# Editing a minibinder against 4a-hydroxytetrahydrobiopterin dehydratase

The target is 4a-hydroxytetrahydrobiopterin dehydratase from Deinococcus.

Target sequence: MSYHPYDPRMGHDPSRKLTDGDVQDLKPEGWWGNDGQLSRDFEFGNYLEGVEFARRVALLAEEAGHHPELLVRYRRVRVRYFTYDAGGVTLADIAGARAVNQLWEELRGGGEAQA

Starting binder sequence: MSREEVKEMLKEFVKEFKESGMGEARLNDRKERFVIQIKVLNKDGEVLAKVNIEINKENKVSFNQLADERLSEEEAEELKEEIIKKFEEVAKRR

Computed backbone of the complex, before any changes:
Amino acid sequence: MSYHPYDPRMGHDPSRKLTDGDVQDLKPEGWWGNDGQLSRDFEFGNYLEGVEFARRVALLAEEAGHHPELLVRYRRVRVRYFTYDAGGVTLADIAGARAVNQLWEELRGGGEAQA
Amino acid sequence: MSREEVKEMLKEFVKEFKESGMGEARLNDRKERFVIQIKVLNKDGEVLAKVNIEINKENKVSFNQLADERLSEEEAEELKEEIIKKFEEVAKRR
């Protein structure tokens, strides 16, 4: 056998699928972390604020090399992380969601959108 | 309220939510917080919205919703407010 699809001796691989319990323990506040996704909706006072937020999230994703799905629907932006190769949520997804929450807090602290 | 008192209140909310016929609810007792995961269902059993209710160690409560695209912005807000109201009604009885 030349492969080990799961080997607990490998430790915490950031690209390995987490259990549902691990996701609930690790996910940042505000995110839905079940059903094979890590998702959060962000609401804005107008369309262009949401588009700018999505642009800022995209820049974070480019820097991290790990990209979410972004859906802009009028004044609502959904950010959805998942890792296709793992078939679910990974530590890379968790890290992405945390970075997005930090961006959101910075914008709220600056007097921009509110949650 | 103690952690155990909060947990009992949350169990009561989950029970009442299920009995209301609005959908499914699950209480998760996690190390740093309680998480209630709600799926609001229509009459055909389709998920209209997913709502997280999170209660931290300081008993601070937050509500976060993923609404299905079939709901207008107004409908999604009304649904969220209804869930918040039901939660607050249970919490006031404690």
């Amino acid at each position: 056998m030349s492969y080990h699809p799961y080997d607990p001796r490998m430790g915490h691989d950031p690209s390995r699928k987490l259990t549902d319990g691990d996701v609930q323990d690790l996910k940042p506040e505000g995110w839905w972390g079940n059903d094979g996704q890590l998702s959060r909706d962000f609401e804005f006072g107008n369309y262009l604020e949401g588009v700018e937020f999505a642009r800022r999230v995209a820049l974070l994703a480019e820097e991290a090399g790990h990209h979410p799905e972004l859906l802009v629907r009028y004044r609502r932006v959904r950010v959805r992380y998942f890792t296709y190769d793992a078939g679910g949520v990974t530590l890379a997804d968790i890290a992405g969601a945390r970075a997005v929450n930090q961006l959101w807090e910075e914008l709220r602290g600056g007097g921009e959108a509110q949650a | 309220m103690s952690r155990e008192e909060v947990k009992e209140m949350l169990k009561e909310f989950v029970k009442e939510f299920k009995e209301s016929g609005m959908g499914e609810a699950r209480l998760n007792d996690r190390k740093e917080r309680f998480v209630i995961q709600i799926k609001v269902l229509n009459k055909d059993g389709e998920v209209l919205a997913k709502v997280n209710i999170e209660i931290n160690k300081e008993n601070k409560v937050s509500f976060n919703q993923l609404a299905d695209e079939r709901l207008s912005e107004e409908e999604a807000e009304e649904l969220k407010e209804e869930i918040i109201k039901k939660f607050e009604e249970v919490a006031k009885r404690r």

All structures and binding effects described here are computed predictions, not laboratory measurements.

## The second helix and the sheet

Round 1. Binder Glu77, in the second helix, lies near the like-charged target Glu43. What does p.Glu77Asp do?

Prediction: Modelled binding is essentially unchanged, so the starting design remains the incumbent. Asp77 is shorter but still near Glu43, so any repulsion probably persists.

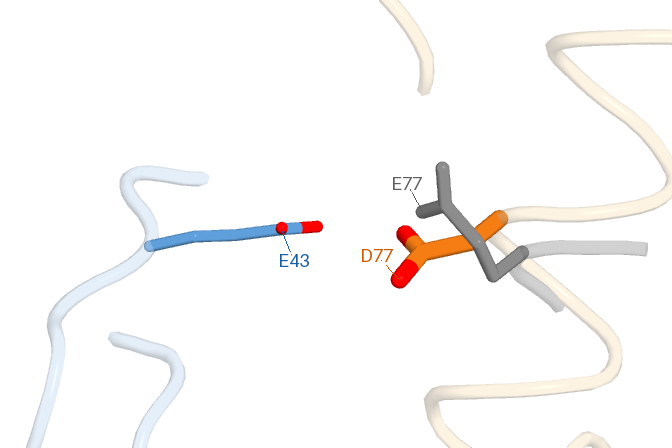
Binder edit p.Glu77Asp beside target Glu43, with the old side chain gray, the new one orange and target residues blue. Dashes in these pictures mark polar contacts in a single prediction; the description keeps to bonds found in a majority of the models.

Round 2. Leu66, on the binder's fourth strand, nestles against target Trp32, Ser39, Arg40, Asp41 and Arg78. How does p.Leu66Phe fare?

Prediction: It underperforms badly in silico and is dropped. No reliable bound arrangement emerges, so new contacts are unknown. A site that fits branched leucine may be too tight for a rigid ring.

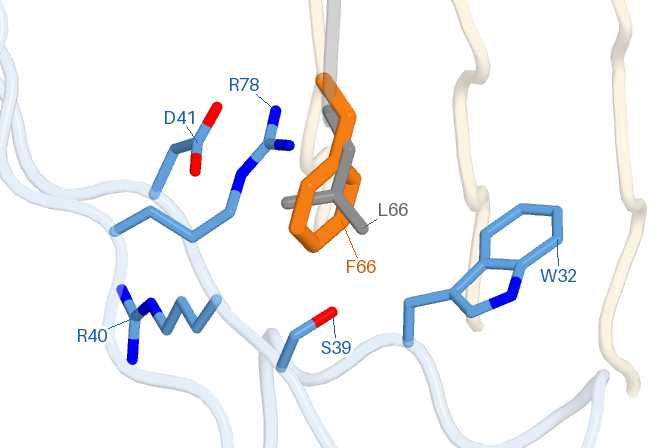
Binder edit p.Leu66Phe with target Trp32, Ser39, Arg40, Asp41 and Arg78.

Round 3. Gln37, on the binder's second strand, rests against target Trp32. What follows from p.Gln37Asp?

Prediction: The edit is predicted to improve binding and is kept. Asp37 still touches Trp32 and adds hydrogen bonds to target Gln24 and Asn34. Its short carboxylate seems well placed to accept bonds from these amides.

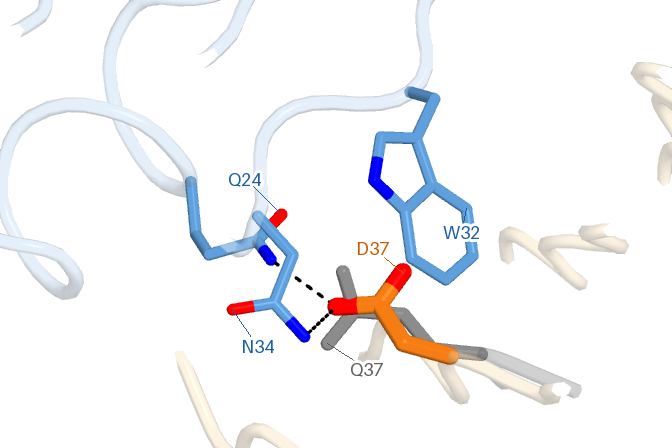
Binder edit p.Gln37Asp with target Gln24, Trp32 and Asn34.

## Around target Gly30 and Trp32

Round 4. Binder Asn64, on the fourth strand, lies against target Gly30. What is the effect of p.Asn64Ile?

Prediction: The predicted effect is strongly negative, and the incumbent stands. Ile64 touches target Gly30, Trp31 and Trp32, but binder Asn52 loses its hydrogen bond to the Trp31 backbone. Despite the wider contact, extra bulk may disturb the neighbouring polar fit.

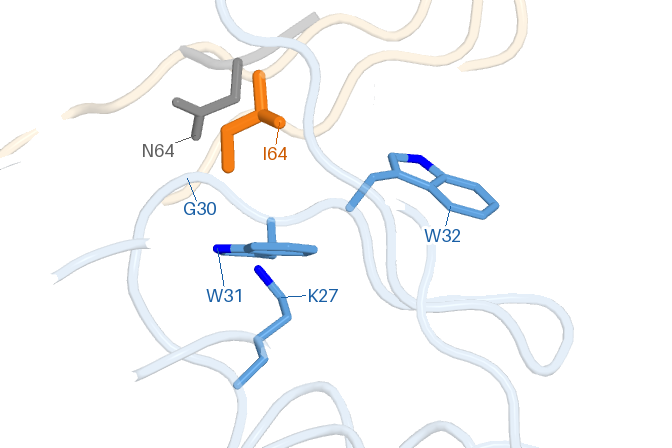
Binder edit p.Asn64Ile with target Lys27, Gly30, Trp31 and Trp32.

Round 5. Binder Lys39 leans on target Trp32 and forms a salt bridge with target Asp35, while binder Lys60 has no lasting partner. What happens with p.Lys39Ala plus p.Lys60Asn?

Prediction: By the model, this variant is much less likely to bind, and neither edit is kept. Ala39 only grazes Trp32 and cannot pair with Asp35, while Asn60 remains unengaged. Links from binder Asp37 to target Asn34 and binder Glu73 to target Arg75 also disappear. Losing Lys39 is the likelier cause, though neither edit is tested alone.

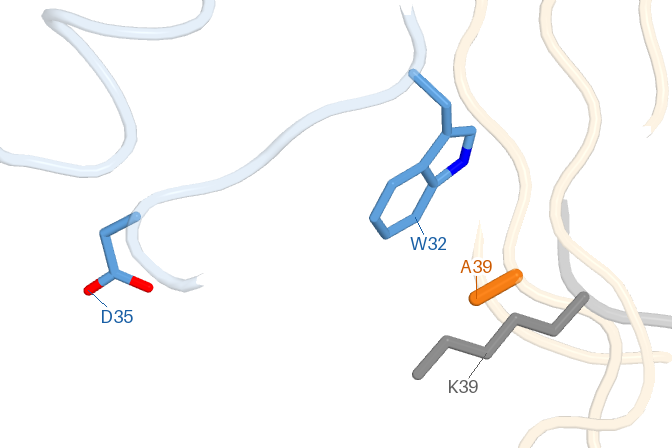
Binder edit p.Lys39Ala with target Trp32 and Asp35.

Round 6. On the third strand, binder Lys50 touches target Trp32, and binder Glu54 pairs with target Lys27 near the like-charged target Glu29. How do p.Lys50Phe and p.Glu54Arg fare together?

Prediction: The pair is predicted to impair binding severely and is discarded. The model cannot place this binder with confidence. Reversing the charge opposite Lys27 is a plausible cause, but this round cannot separate the edits.

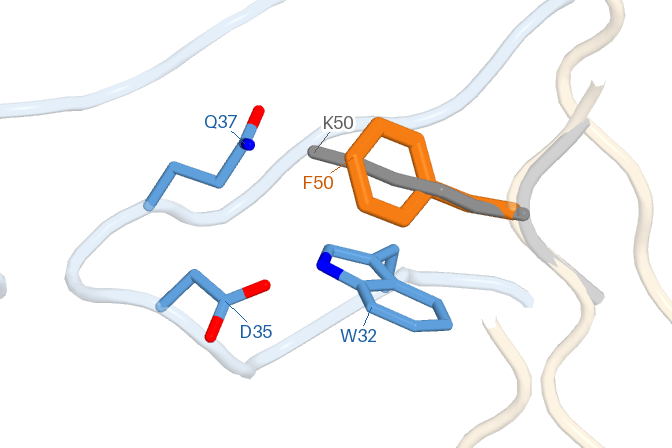
Binder edit p.Lys50Phe, overlaid on the earlier design's pose, with target Trp32, Asp35 and Gln37.

Round 7. Binder Asn52 hydrogen-bonds to the backbone of target Trp31, and the backbone of binder Ala67 bonds to target Arg78. What comes of p.Asn52Val with p.Ala67Pro?

Prediction: The variant outperforms the incumbent in silico, and both edits carry forward. Val52 trades the hydrogen bond for nonpolar contact with target Trp32. Pro67 keeps the Arg78 bond and settles against target Arg76. Added packing or a stiffer backbone could explain the gain, but neither edit can claim it alone.

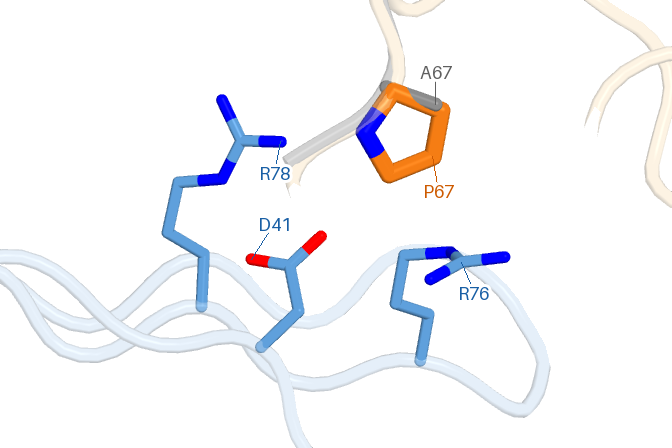
Binder edit p.Ala67Pro with target Asp41, Arg76 and Arg78.

## The flanks near target Glu43, Gln24 and Glu29

Round 8. Binder Ala76, in the second helix, just brushes target Arg76. What does p.Ala76Tyr do?

Prediction: Its predicted effect is negative, so alanine stays. Tyr76 hydrogen-bonds to target Glu43, while target Arg76 gains a salt bridge with binder Glu73 and loses its packing against binder Pro67. That packing may be worth more than the new polar links.

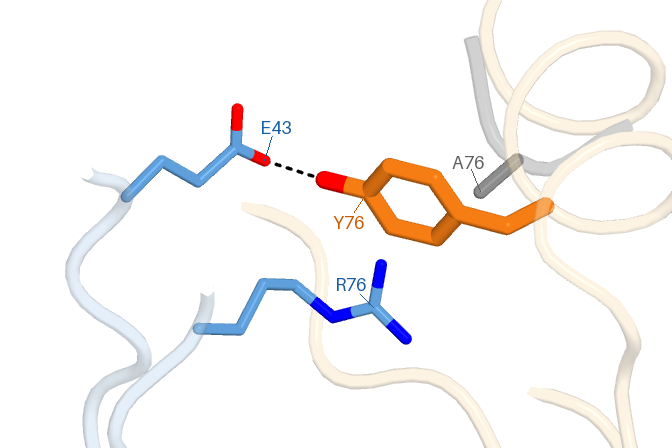
Binder edit p.Ala76Tyr with target Glu43 and Arg76.

Round 9. Binder Val35, on the second strand, scarcely reaches target Gln24 and Lys27. How does p.Val35Ile compare?

Prediction: This design is more likely to bind, by the model, and becomes the incumbent. Ile35 rests against Gln24, and binder Arg30 and Arg33 gain hydrogen bonds to the backbones of target Gly21 and Gln24, respectively. The extra carbon probably fills a gap and steadies this edge.

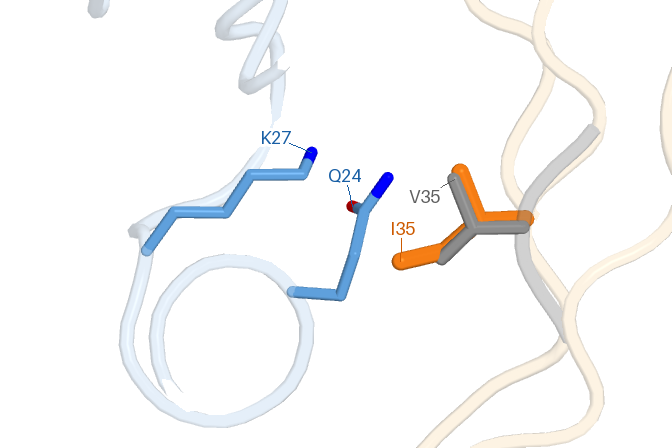
Binder edit p.Val35Ile with target Gln24 and Lys27.

Round 10. Binder Lys31, in a loop, grazes target Asp25, and binder Ser62, on the fourth strand, hydrogen-bonds to target Glu29. What follows from p.Lys31Arg plus p.Ser62Arg?

Prediction: Together they underperform in silico and are set aside. Arg31 finds no stable partner. Arg62 lies against Glu29 and forms a salt bridge with it, but also approaches target Arg40, where repulsion may outweigh that gain.

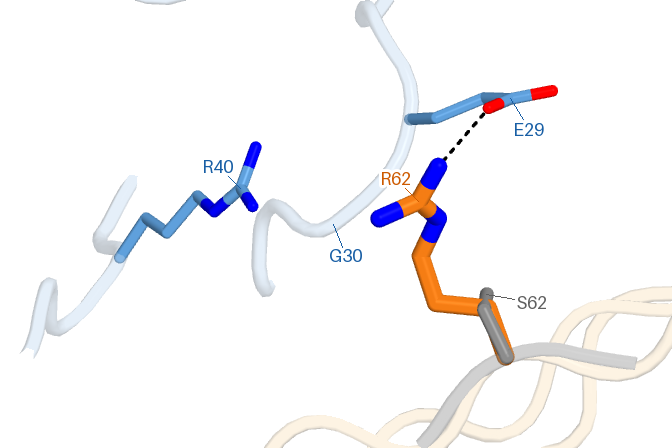
Binder edit p.Ser62Arg with target Glu29, Gly30 and Arg40.

## The binder's fourth strand

Round 11. Binder Phe63 makes no sustained contact with the target. What is the effect of p.Phe63Ala?

Prediction: The computed effect is about neutral, and the incumbent is retained. Ala63 is likewise out of contact, which may explain the tolerance, although binder Val52 loses its packing against target Trp32.

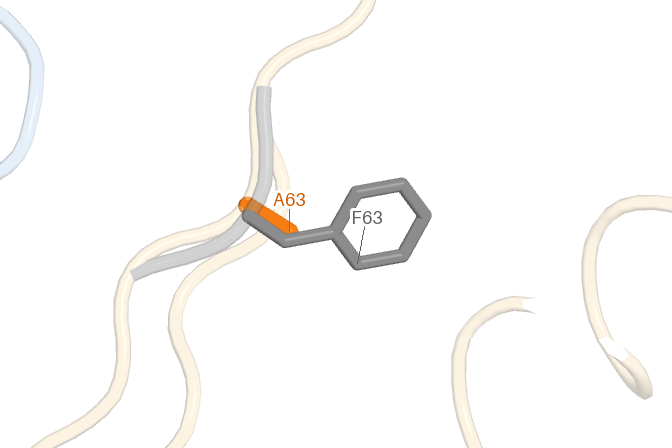
Binder edit p.Phe63Ala, with no target residue near enough to draw.

Round 12. Binder Asn64 touches target Gly30, and binder Leu66 sits among target Trp32, Ser39, Arg40, Asp41 and Arg78. What happens with p.Asn64Gln and p.Leu66Tyr?

Prediction: A large negative effect is predicted, and both edits are dropped. Gln64 still touches Gly30 and hydrogen-bonds to the Asp41 backbone. Tyr66 bonds to the Gly30 and Trp32 backbones but packs against only Trp32 and Arg40. As in rounds 2 and 4, larger side chains seem to fit these positions poorly, though each edit's share is unknown.

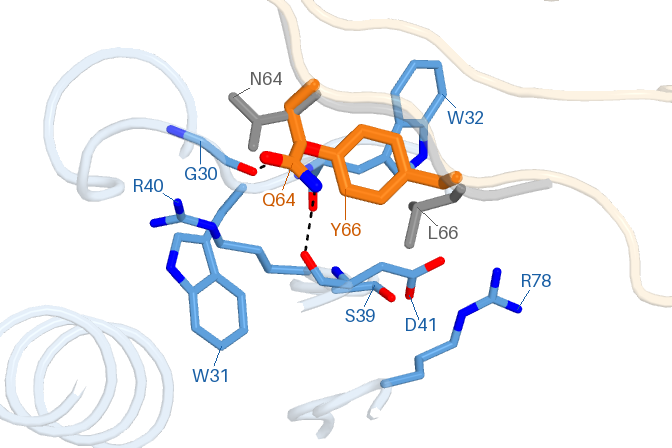
Binder edits p.Asn64Gln and p.Leu66Tyr with target residues including Gly30, Trp32, Arg40 and Asp41.

## Facing target Asp25 and Lys27

Round 13. Binder Lys31 makes only glancing contact with target Asp25. What does p.Lys31Arg do alone?

Prediction: Modelled binding holds level, and lysine stays. Arg31 touches Asp25 just as lightly. This points to p.Ser62Arg as the likely source of the loss in round 10.

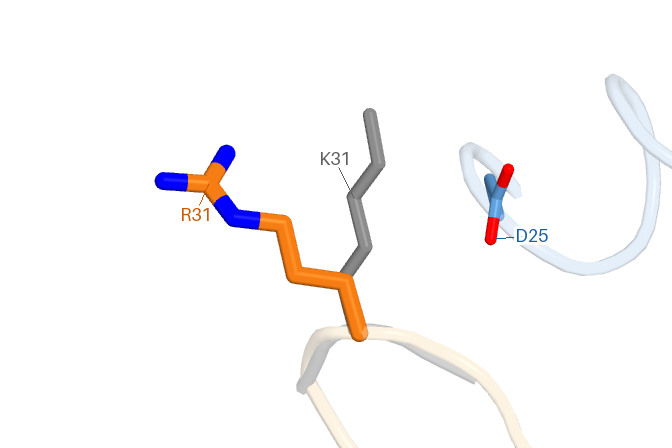
Binder edit p.Lys31Arg with target Asp25.

Round 14. Binder Glu54 forms a salt bridge with target Lys27, lies against the like-charged target Glu29 and hydrogen-bonds to the backbone of target Gly30. How does p.Glu54Arg fare alone?

Prediction: The model makes it far less likely to bind, so it is not adopted. Arg54 touches Glu29 without forming a salt bridge, and the Lys27 and Gly30 links vanish. Those links appear to need the acid, and this edit could suffice to explain round 6.

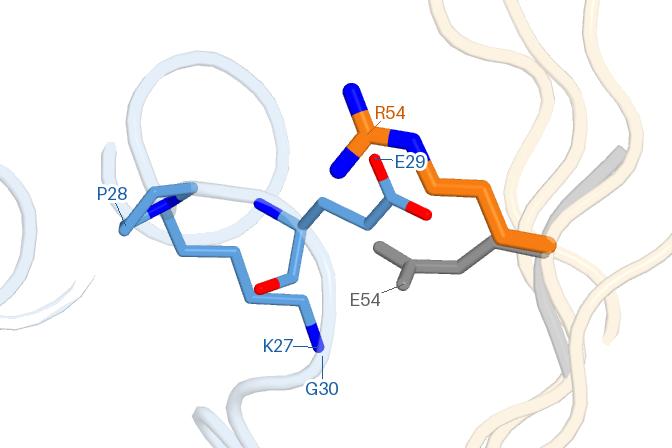
Binder edit p.Glu54Arg with target Lys27, Pro28, Glu29 and Gly30.

Round 15. Binder Lys31 skims target Asp25 from its loop. What comes of p.Lys31Gln?

Prediction: No appreciable change in binding is expected, and the incumbent stands. Gln31 has no persistent target contact, suggesting that a positive charge here contributes little.

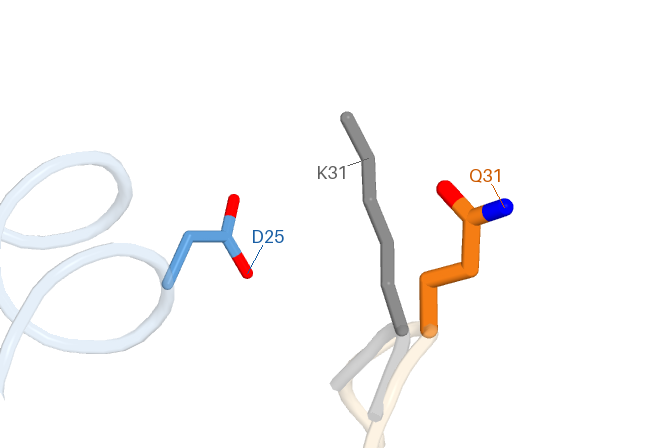
Binder edit p.Lys31Gln with target Asp25.

Round 16. Binder Arg33, on the second strand, hydrogen-bonds to the backbones of target Gln24 and Lys27, close to that lysine's positive charge. What does p.Arg33Glu do?

Prediction: It is predicted to impair binding greatly, and arginine is retained. Glu33 makes no lasting contact with the target. Glutamate cannot donate hydrogen bonds to backbone carbonyls, and those bonds probably matter more than relieving the repulsion.

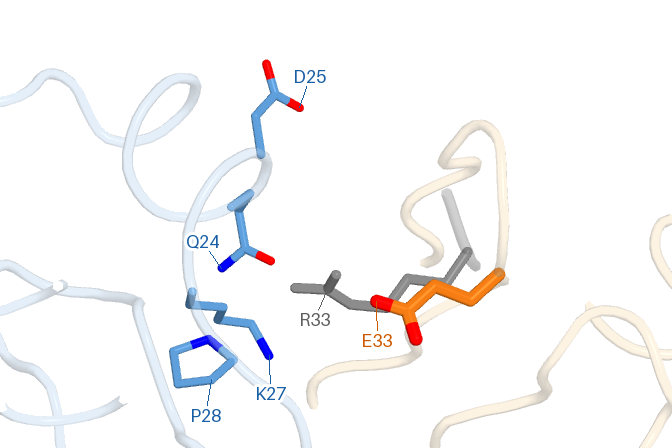
Binder edit p.Arg33Glu with target Gln24, Asp25, Lys27 and Pro28.

## The whole interface

The best design carries p.Val35Ile, p.Gln37Asp, p.Asn52Val and p.Ala67Pro, and far outperforms the starting design in silico, with a confidently modelled interface.

Final binder sequence: MSREEVKEMLKEFVKEFKESGMGEARLNDRKERFIIDIKVLNKDGEVLAKVVIEINKENKVSFNQLPDERLSEEEAEELKEEIIKKFEEVAKRR

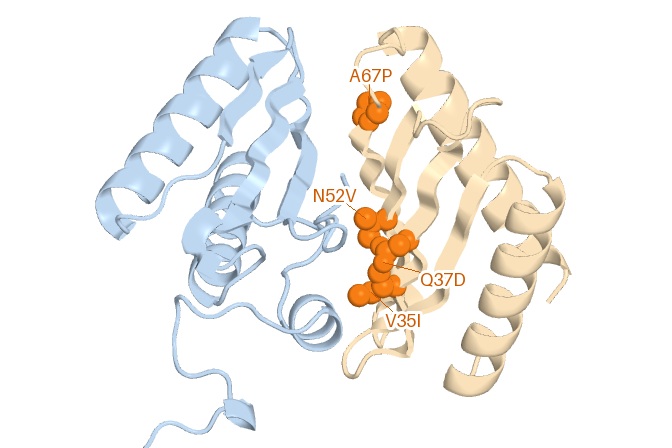
The final complex, with the target pale blue, the binder pale orange and side chains that differ from the start as orange spheres.

The predictions favor a binder sheet that surrounds target Trp32, with leucine at binder position 66 and lysines at 39 and 50 that also pair with target Asp35. They favor aspartate at binder position 37 to bridge target Gln24 and Asn34, isoleucine at 35 to meet Gln24, and valine at 52 together with proline at 67. Along the target's stretch from Gly21 to Gly30, the favored design uses binder Arg30 and Arg33 as hydrogen-bond donors to the backbone, and an acid at binder position 54 opposite target Lys27.

The predictions disfavor an aromatic ring at binder position 66, extra bulk at 64, tyrosine at 76 and charge reversal at 33 or 54, and probably also arginine at 62 and truncation of Lys39. Binder positions 31 and 63 tolerate the edits tried. Added contacts tend to help modelled binding when they leave the main existing ones in place.